# A nanobody against a FliG C-terminal domain-containing protein

The target is a FliG C-terminal domain-containing protein.

Target sequence: MSDLVDFEDLRDLDGSDLRAVLDQVSTEQLLSAMAGTPPGLRRLLLTKLSSSSAVQLEAQINAYGTVSFESAKNAQRALVDALCRLSRAGQVAFDDPEDMVA

Starting nanobody, numbered sequentially along the chain: QVQLVETGGGLVQAGGSLRLSCAASGRTLSLGAMAWFRQAPGTEREFVALIYYGGVTYYADSVKGRFVISRDNDKNMAYLQMNSLKSEDTAIYYCGARDSLLRGSEDDEDDYDYWGQGTQVTVSS

Backbone model:
């Protein structure tokens, strides 16, 4: 159970690990999650990607438009679940609080 | 499962114009990218143009300024307006698409998940 991991924890990933997590979800989930992300956090996450990827993704988020709170939260949970899955598999460098023991 | 169907190919005189259409149908309707590739006899499939879901475009140098890609997300359509056509534009034109917004290059056919059957464009002198 990864109840201690929030969507905002994606800010702790480097660019390649962030991209790996984003690749785990569908286009609809990615756009819904990002459309519901506060602008400051969204910009921070985008700066971790290459400048061409950041420009392209931002344009796609804007074209997607607004989403319901529930759709955004469900999509953000899918990204957190992907982060936790990749971390447990050793494929991203993320310290899940539930795994931090002595 | 996504199916892509191209239309609009045909014979046109050099200097003329054609507009290709690609209709996407299936359960995955929010395609991250749609693209056009082409293949002339004796060559490998060549990238022509890409449009992302959000409207960002990318073109091969050989068509830049002459071709315009667009898409209608509500209809799951992509279009290629081809102007100032030349004999070297003669090819079978394929619509390609992929689910992902990220991963892969714009011009690598192996990064596309779905392909149409192709439509022939022939440019006569």
């Amino acid at each position: 159970m990864s109840d201690l991991v929030d969507f905002e924890d994606l800010r702790d990933l480097d660019g390649s690990d962030l991209r790996a997590v984003l690749d785990q979800v569908s286009t609809e989930q990615l756009l819904s999650a990002m459309a519901g992300t506060p602008p400051g956090l969204r910009r921070l996450l985008l700066t971790k990607l290459s400048s061409s990827s950041a420009v392209q993704l931002e344009a796609q988020i804007n074209a997607y438009g607004t989403v319901s709170f529930e759709s955004a939260k469900n999509a953000q949970r899918a990204l957190v679940d992907a982060l936790c899955r990749l971390s447990r598999a050793g494929q991203v460098a993320f310290d899940d609080p539930e795994d931090m023991v002595a | 499962q996504v199916q892509l169907v191209e239309t609009g190919g045909g014979l046109v005189q050099a200097g003329g114009s054609l507009r290709l259409s690609c209709a996407a149908s299936g359960r995955t309707l929010s395609l991250g990218a749609m693209a056009w590739f082409r293949q002339a006899p004796g060559t490998e499939r060549e990238f022509v143009a890409l449009i992302y879901y959000g409207g960002v475009t990318y073109y091969a140098d050989s068509v830049k300024g002459r071709f315009v890609i667009s898409r209608d997300n509500d209809k799951n359509m992509a279009y290629l307006q081809m102007n100032s056509l030349k004999s070297e534009d003669t090819a079978i034109y394929y619509c390609g698409a992929r689910d992902s917004l990220l991963r892969g290059s714009e011009d690598d056919e192996d990064d596309y998940d779905y392909w149409g059957q192709g439509t022939q464009v022939t440019v006569s002198s």

Every structure and effect here comes from comparing computed models, and none is measured.

## CDR1 and the start of CDR3

The first step swaps the binder's serine 30 to arginine, in CDR1. The starting design has no reliable placement on the target, so Ser30 has no assignable partners. Once arginine is introduced, the predicted interaction stays about the same. The placement is still uncertain, and the starting design remains the running best.

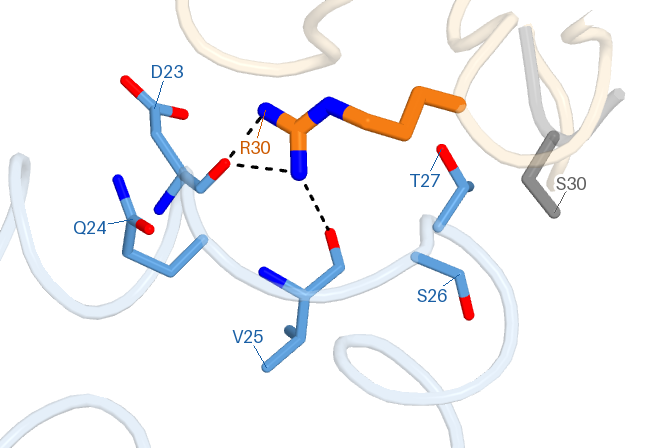
Serine 30 to arginine near target Gln24 and Val25, with the old binder laid onto the new pose, the old side chain gray, the new one orange and target residues blue. In every panel, a dashed line is a polar contact in that particular model; only those that persist from model to model count as bonds in the text.

Step 2 repeats serine 30 to arginine and adds aspartate 99 to glutamine, serine 100 to asparagine and leucine 101 to isoleucine in CDR3, again with no old contacts to consult. Following these swaps, the complex shows improved predicted binding, and all four are carried forward. A defined pose appears: Ile101 rests against target Thr27 and Gln60, and the backbone of Gln99 hydrogen-bonds to that threonine. Asn100 only brushes target Asp23 and Thr27, while Arg30 has no consistent partner. Removing a negative charge near the target's Asp23 may help, but no swap can be credited alone.

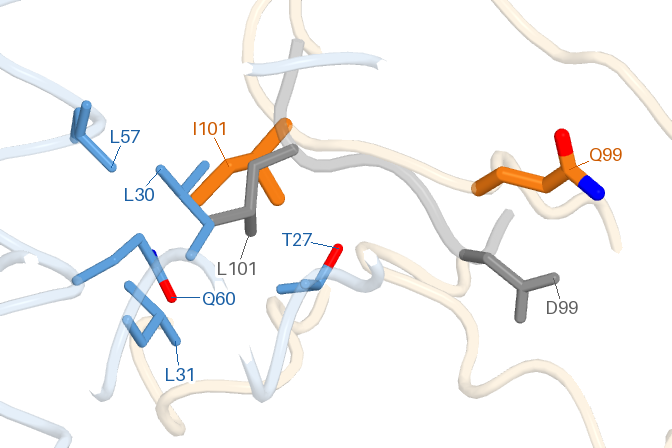
Leucine 101 to isoleucine and aspartate 99 to glutamine, with target Thr27, Leu57 and Gln60.

## CDR2 and CDR3 against the target helices

Step 3 changes tyrosine 52 to serine in CDR2, where the ring lies against target Gln56. The serine form of the binder is predicted to grip far less tightly and is dropped. It has no dependable pose, probably because serine keeps a hydroxyl but lacks the reach and flat surface needed to cover the glutamine.

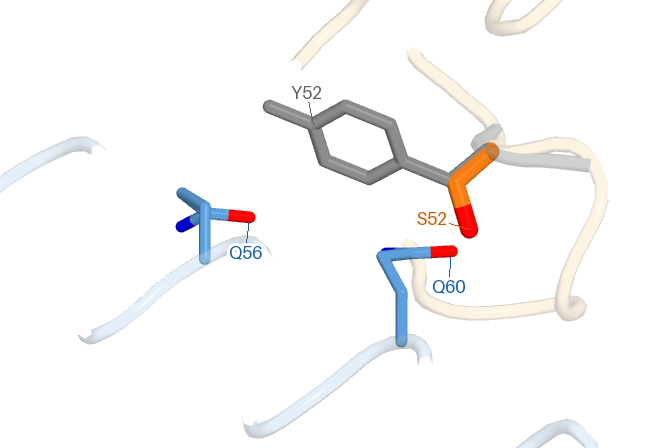
Tyrosine 52 to serine, laid onto the earlier pose beside target Gln56 and Gln60.

Step 4 combines tyrosine 52 to glutamate, leucine 102 to isoleucine and glutamate 106 to tyrosine. Tyr52 covers target Gln56, Leu102 sits among target Leu22, Leu30 and Leu57, and Glu106 has no regular contact. Once these are introduced, the modelled interaction weakens sharply, and the running best stands. The binder cannot be placed with confidence. Losing the Tyr52 ring could be enough, given step 3, so we learn little about the other two swaps.

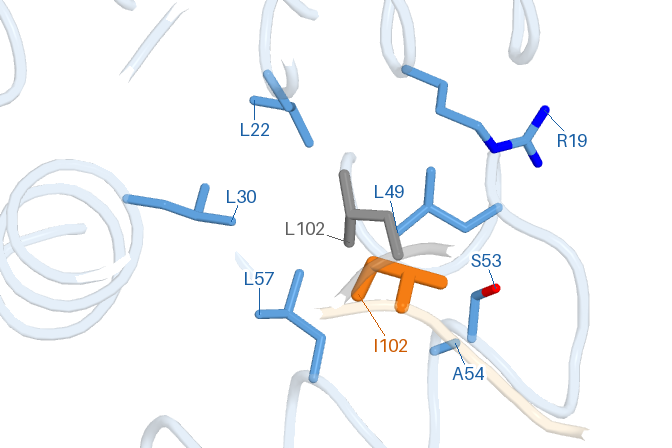
Leucine 102 to isoleucine, laid onto the earlier pose among target Leu22, Leu30 and Leu57.

Step 5 swaps glutamate 106 to aspartate, shortening a CDR3 side chain that has no lasting contact with the target. Following this swap, the complex shows greatly impaired predicted binding, so glutamate stays. The pose becomes uncertain, and the contacts do not explain why so small a change costs so much.

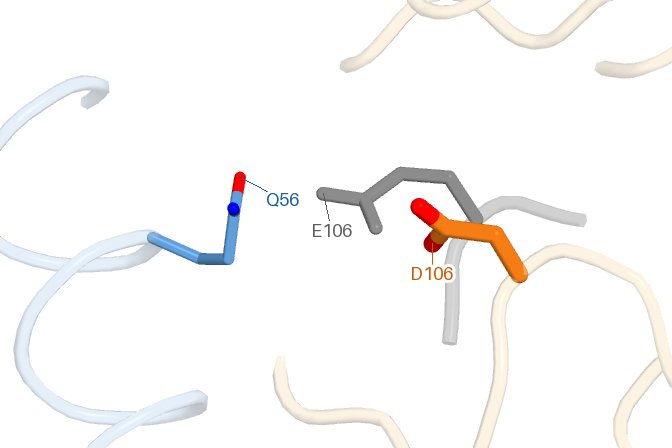
Glutamate 106 to aspartate, with target Gln56.

Step 6 makes tyrosine 52 to asparagine, glycine 54 to isoleucine and asparagine 100 to valine. Tyr52 lies on target Gln56, the Gly54 backbone hydrogen-bonds to target Gln60, and Asn100 grazes target Asp23 and Thr27. This form is expected to hold the target much more loosely and is set aside. No clear pose emerges. The missing ring is again a suspect, though the effects cannot be separated.

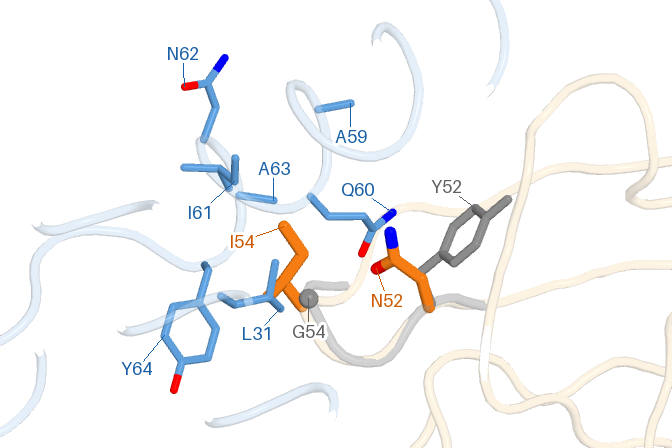
Glycine 54 to isoleucine and tyrosine 52 to asparagine, laid onto the earlier pose near target Gln60, Ala63 and Tyr64.

Step 7 brings arginine 30 to lysine, glycine 54 to serine and leucine 102 to isoleucine. Arg30 is unengaged, Gly54 bonds through its backbone to target Gln60, and Leu102 occupies the target's leucine cluster. With these in place, the predicted interaction weakens greatly, and none is kept. There is no trustworthy pose to read. Isoleucine branches closer to the backbone than leucine and may fit the cluster poorly, but neither this step nor step 4 isolates it.

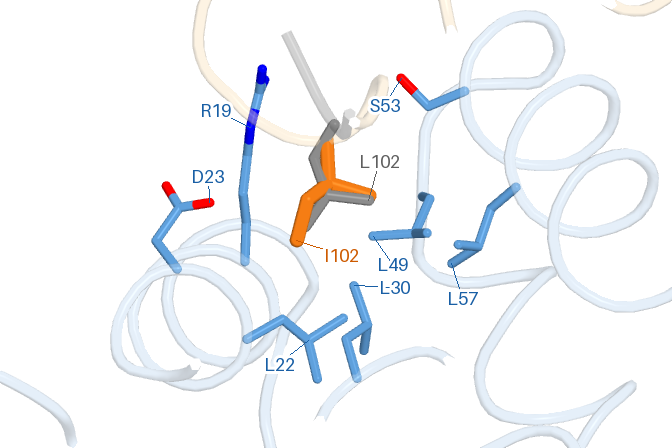
Leucine 102 to isoleucine, with target Leu22, Leu30, Leu49 and Leu57.

## The target's Gln24 to Thr27 stretch and Ala63 patch

Step 8 swaps leucine 29 to serine, glycine 54 to valine and arginine 98 to tryptophan, one in each CDR. Of the old residues, only Gly54 has a steady contact, its backbone bond to target Gln60. Following these swaps, the complex shows improved computed binding and becomes the running best.

The pose shifts. Val54 lies against target Gln60, Ala63 and Tyr64, Ser29 pairs backbone to backbone with target Thr27, and Trp98 just grazes target Gln56. Gln99 and Ile101 give up their earlier contacts, while Arg30 settles on target Gln24 and Asn100 gains hydrogen bonds to target Leu22 and Asp23. Valine plausibly supplies nonpolar surface that glycine lacks, but the gain belongs to the three swaps together.

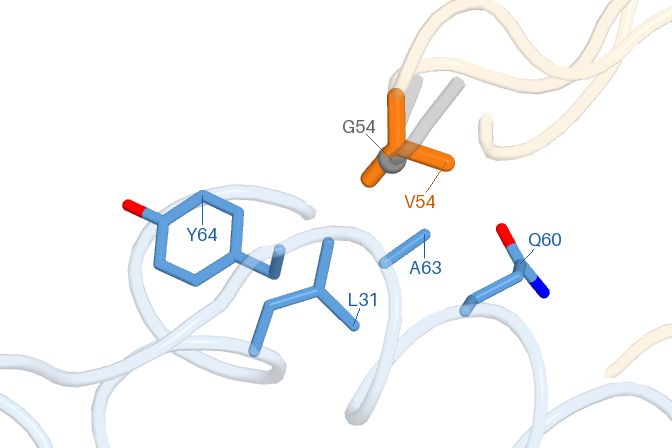
Glycine 54 to valine, with target Gln60, Ala63 and Tyr64.

Step 9 changes arginine 30 to tryptophan. The arginine now lies along target Gln24 and hydrogen-bonds to its backbone. The tryptophan form is predicted to grip far less tightly, so arginine stays. Trp30 spreads over target Gln24, Val25 and Ser26 and makes a backbone bond to target Thr27, but the arginine's bond is gone, and binder Asn100 and Ile101 lose their backbone bonds to target Asp23. The bulky ring seems to gain local contact at the expense of CDR3's seating.

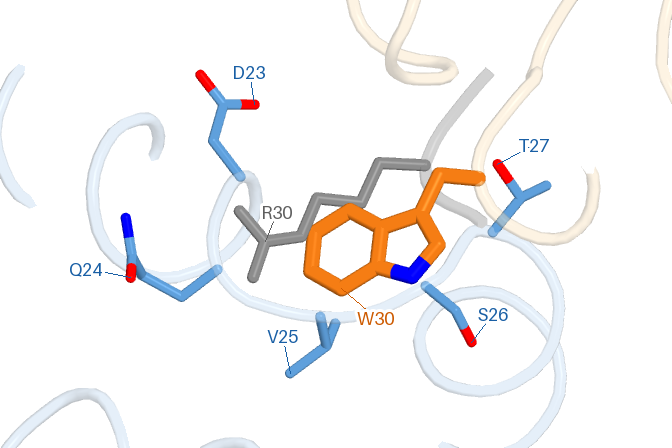
Arginine 30 to tryptophan, along target Asp23 to Thr27.

Step 10 swaps valine 56 to leucine in CDR2, where the valine scarcely reaches target Ala63. Once leucine is introduced, the modelled interaction strengthens, and the swap is kept. Leu56 covers target Ala59 and Ala63, a helical turn apart. Their small side chains probably leave a shallow nonpolar patch that the longer leucine can fill.

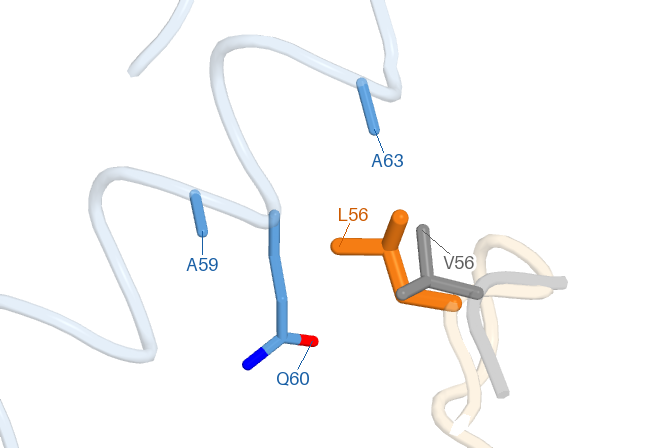
Valine 56 to leucine, with target Ala59, Gln60 and Ala63.

Step 11 combines tyrosine 53 to valine, valine 54 to alanine, leucine 102 to valine and glycine 104 to threonine. Tyr53 touches target Thr27, Glu28 and Leu31, and Val54 touches target Gln60, Ala63 and Tyr64. The backbones of Leu102 and Gly104 bond to target Ser53 and Ser52, respectively. Following these swaps, predicted binding is severely impaired, and the running best is unchanged. The binder has no settled position. Trimming three side chains likely removes packing, and threonine may strain a turn that glycine allows.

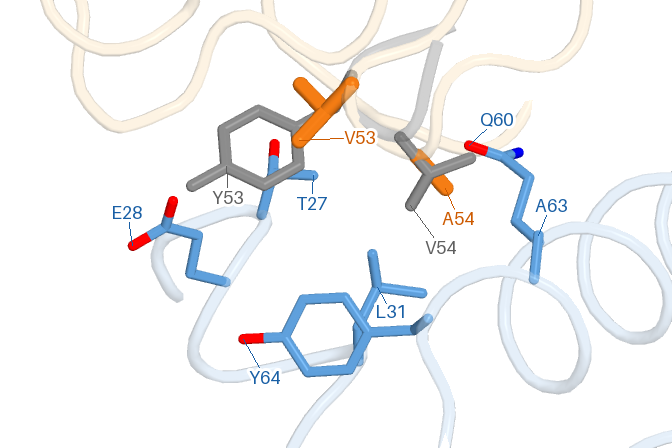
Valine 54 to alanine and tyrosine 53 to valine, with target Thr27, Leu31, Gln60 and Tyr64.

## The helix around target Gln56

Step 12 makes glutamate 106 to tyrosine on its own. In the current pose, the glutamate hydrogen-bonds to target Gln56. The tyrosine form is predicted to grip more tightly and becomes the running best. Its ring lies against that glutamine, and binder Ile101 picks up target Leu49. A broad aromatic face may be worth more here than a hydrogen bond competing with water. The same swap was part of step 4, but on an earlier design and alongside the loss of Tyr52, so a combination can mislead about its members.

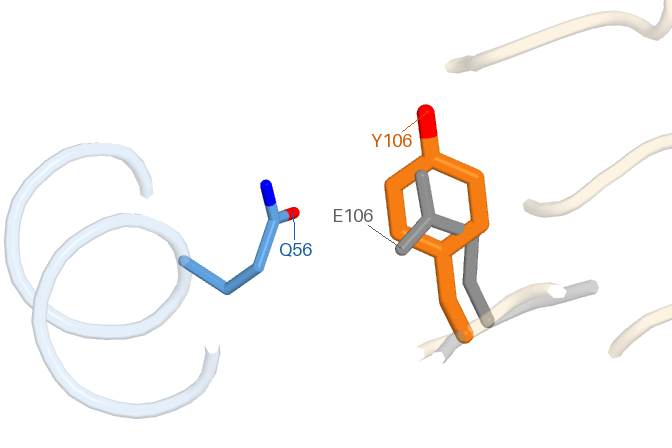
Glutamate 106 to tyrosine, with target Gln56.

Step 13 swaps serine 105 to valine, at a CDR3 position that only skims target Ser52. Once valine is introduced, the computed interaction persists essentially unaltered, and serine is retained. Val105 brushes target Ser52 and Gln56, presumably burying too little to matter.

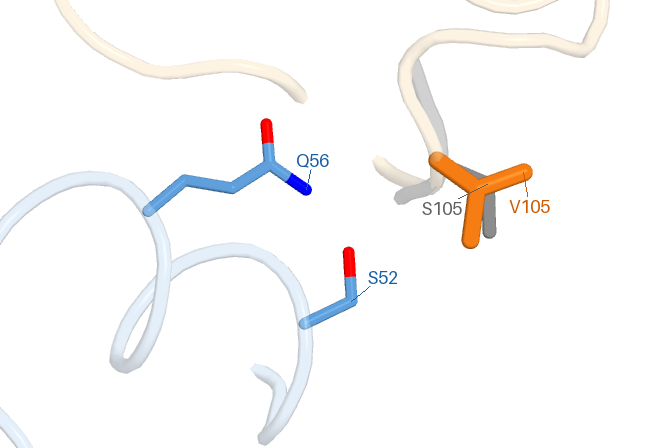
Serine 105 to valine, with target Ser52 and Gln56.

Step 14 makes valine 54 to glycine, leucine 56 to valine, glutamine 99 to aspartate and tyrosine 106 to glutamate. Val54 and Leu56 cover the target's Ala63 patch, Gln99 grazes target Asp23, and Tyr106 rests on target Gln56. Following these returns to the starting residues, the complex shows much poorer predicted binding, and they are discarded. The pose is no longer reliable. Lost packing along the helix is the likely cause, in line with steps 10 and 12, and the new aspartate may also repel the target's Asp23.

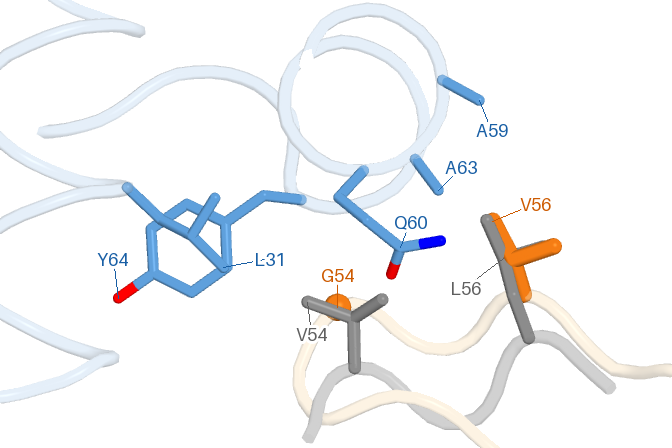
Valine 54 to glycine and leucine 56 to valine, with target Ala59, Gln60, Ala63 and Tyr64.

Step 15 changes leucine 102 to glutamate. The leucine's contact is a bond from its backbone to target Ser53. The glutamate form is expected to grip far more weakly, so leucine stays. No convincing pose remains. Glutamate could make the same backbone bond, so that contact does not explain the loss. Its charge may sit badly near target Leu22 and Leu49.

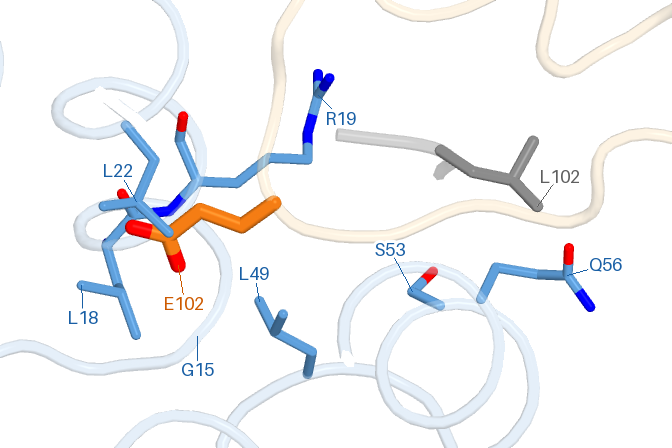
Leucine 102 to glutamate, laid onto the earlier pose near target Arg19, Leu22, Leu49 and Ser53.

## CDR1 with its neighbouring loops

Step 16 combines arginine 30 to glutamine, leucine 56 to tyrosine and glycine 104 to histidine. Arg30 lies over target Gln24 and Val25, bonding to the former's backbone, Leu56 covers target Ala59 and Ala63, and Gly104 bonds to target Ser52. Once these are introduced, the predicted interaction weakens greatly, and the running best stands. Tyr56 and His104 preserve their predecessors' contacts, but Gln30 only leans on target Ser26. Ile101 also lets go of target Leu49, and Tyr106 of target Gln56. Losing the arginine's bond may contribute, as in step 9, though the two added rings could also displace the loops.

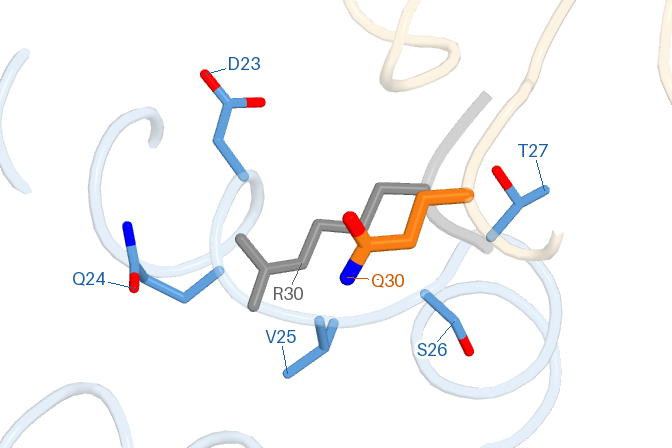
Arginine 30 to glutamine, with target Gln24, Val25 and Ser26.

Step 17 makes serine 29 to phenylalanine, leucine 31 to threonine, tyrosine 58 to alanine and leucine 102 to phenylalanine. Ser29 pairs with the backbone of target Thr27, which binder Leu31 lightly touches. Tyr58 skims target Gln56 and Ala59, and Leu102 bonds to target Ser53. Following these swaps, modelled binding is heavily impaired, and none is kept. Phe29 and Ala58 have no steady partners, while Thr31 and Phe102 keep the old contacts. Arg30 gains target Ser26, but Arg103 leaves target Arg19 and Tyr106 leaves target Gln56. The broken backbone pairing at position 29 is one plausible cause among several.

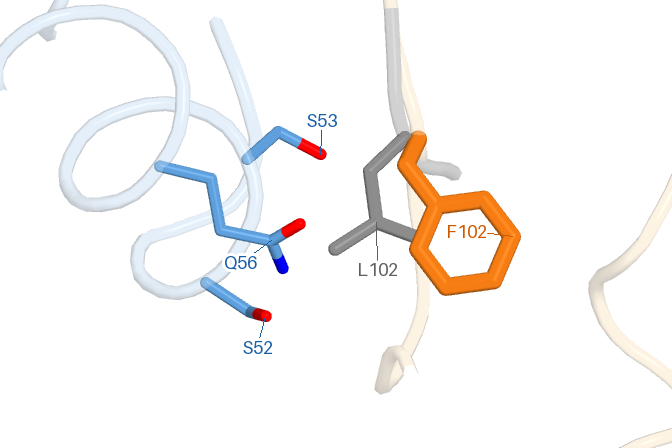
Leucine 102 to phenylalanine, with target Ser52, Ser53 and Gln56.

## The whole interface

The best design overall is that of step 12, which has a confidently modelled interface and is predicted to bind far better than the start. It carries Ser29, Arg30, Val54, Leu56, Trp98, Gln99, Asn100, Ile101 and Tyr106.

Final sequence: QVQLVETGGGLVQAGGSLRLSCAASGRTSRLGAMAWFRQAPGTEREFVALIYYVGLTYYADSVKGRFVISRDNDKNMAYLQMNSLKSEDTAIYYCGAWQNILRGSYDDEDDYDYWGQGTQVTVSS

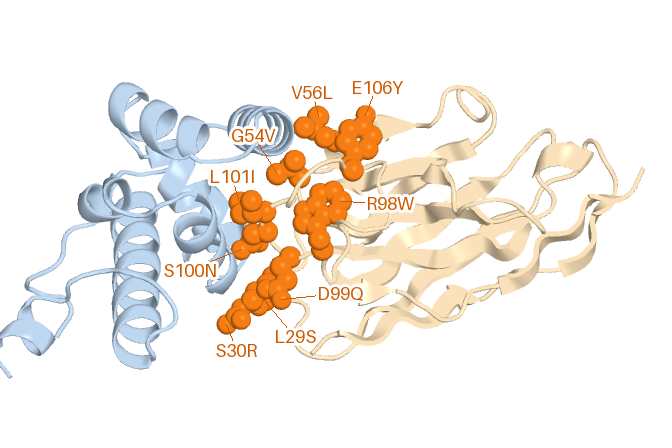
The final complex, with the target pale blue, the binder pale orange and side chains that differ from the start as orange spheres.

Along the target's Leu22 to Thr27 stretch, the predictions favor hydrogen bonds involving backbone. In CDR1, Ser29 and Gly32 use their backbones to hold target Thr27, and Arg30 offers a long donor to the backbone of target Gln24. In CDR3, the small amide of Asn100 bonds to target Thr27 and the backbone of target Leu22 and Val25. Beside it, Ile101 supplies a hydrophobic anchor against target Leu22, Leu49 and Leu57, while its backbone bonds to target Arg19 and Asp23.

Along the target helix from Ser52 to Tyr64, they favor aromatic and aliphatic packing: binder Tyr52 and Tyr106 on target Gln56, and binder Val54 and Leu56 around target Ala63. The backbones of Leu102 and Gly104 hold the serines at the start of that helix, while Tyr53 reaches across to target Thr27. Single swaps support the choices at binder positions 30, 52, 56, 102 and 106, whereas the others rest on contacts and combined swaps.

The predictions disfavor shrinking Tyr52, putting a bulky ring in place of Arg30, placing an acid at position 102, or trimming several packing side chains together. Position 105, which hardly meets the target, accepts serine or valine about equally.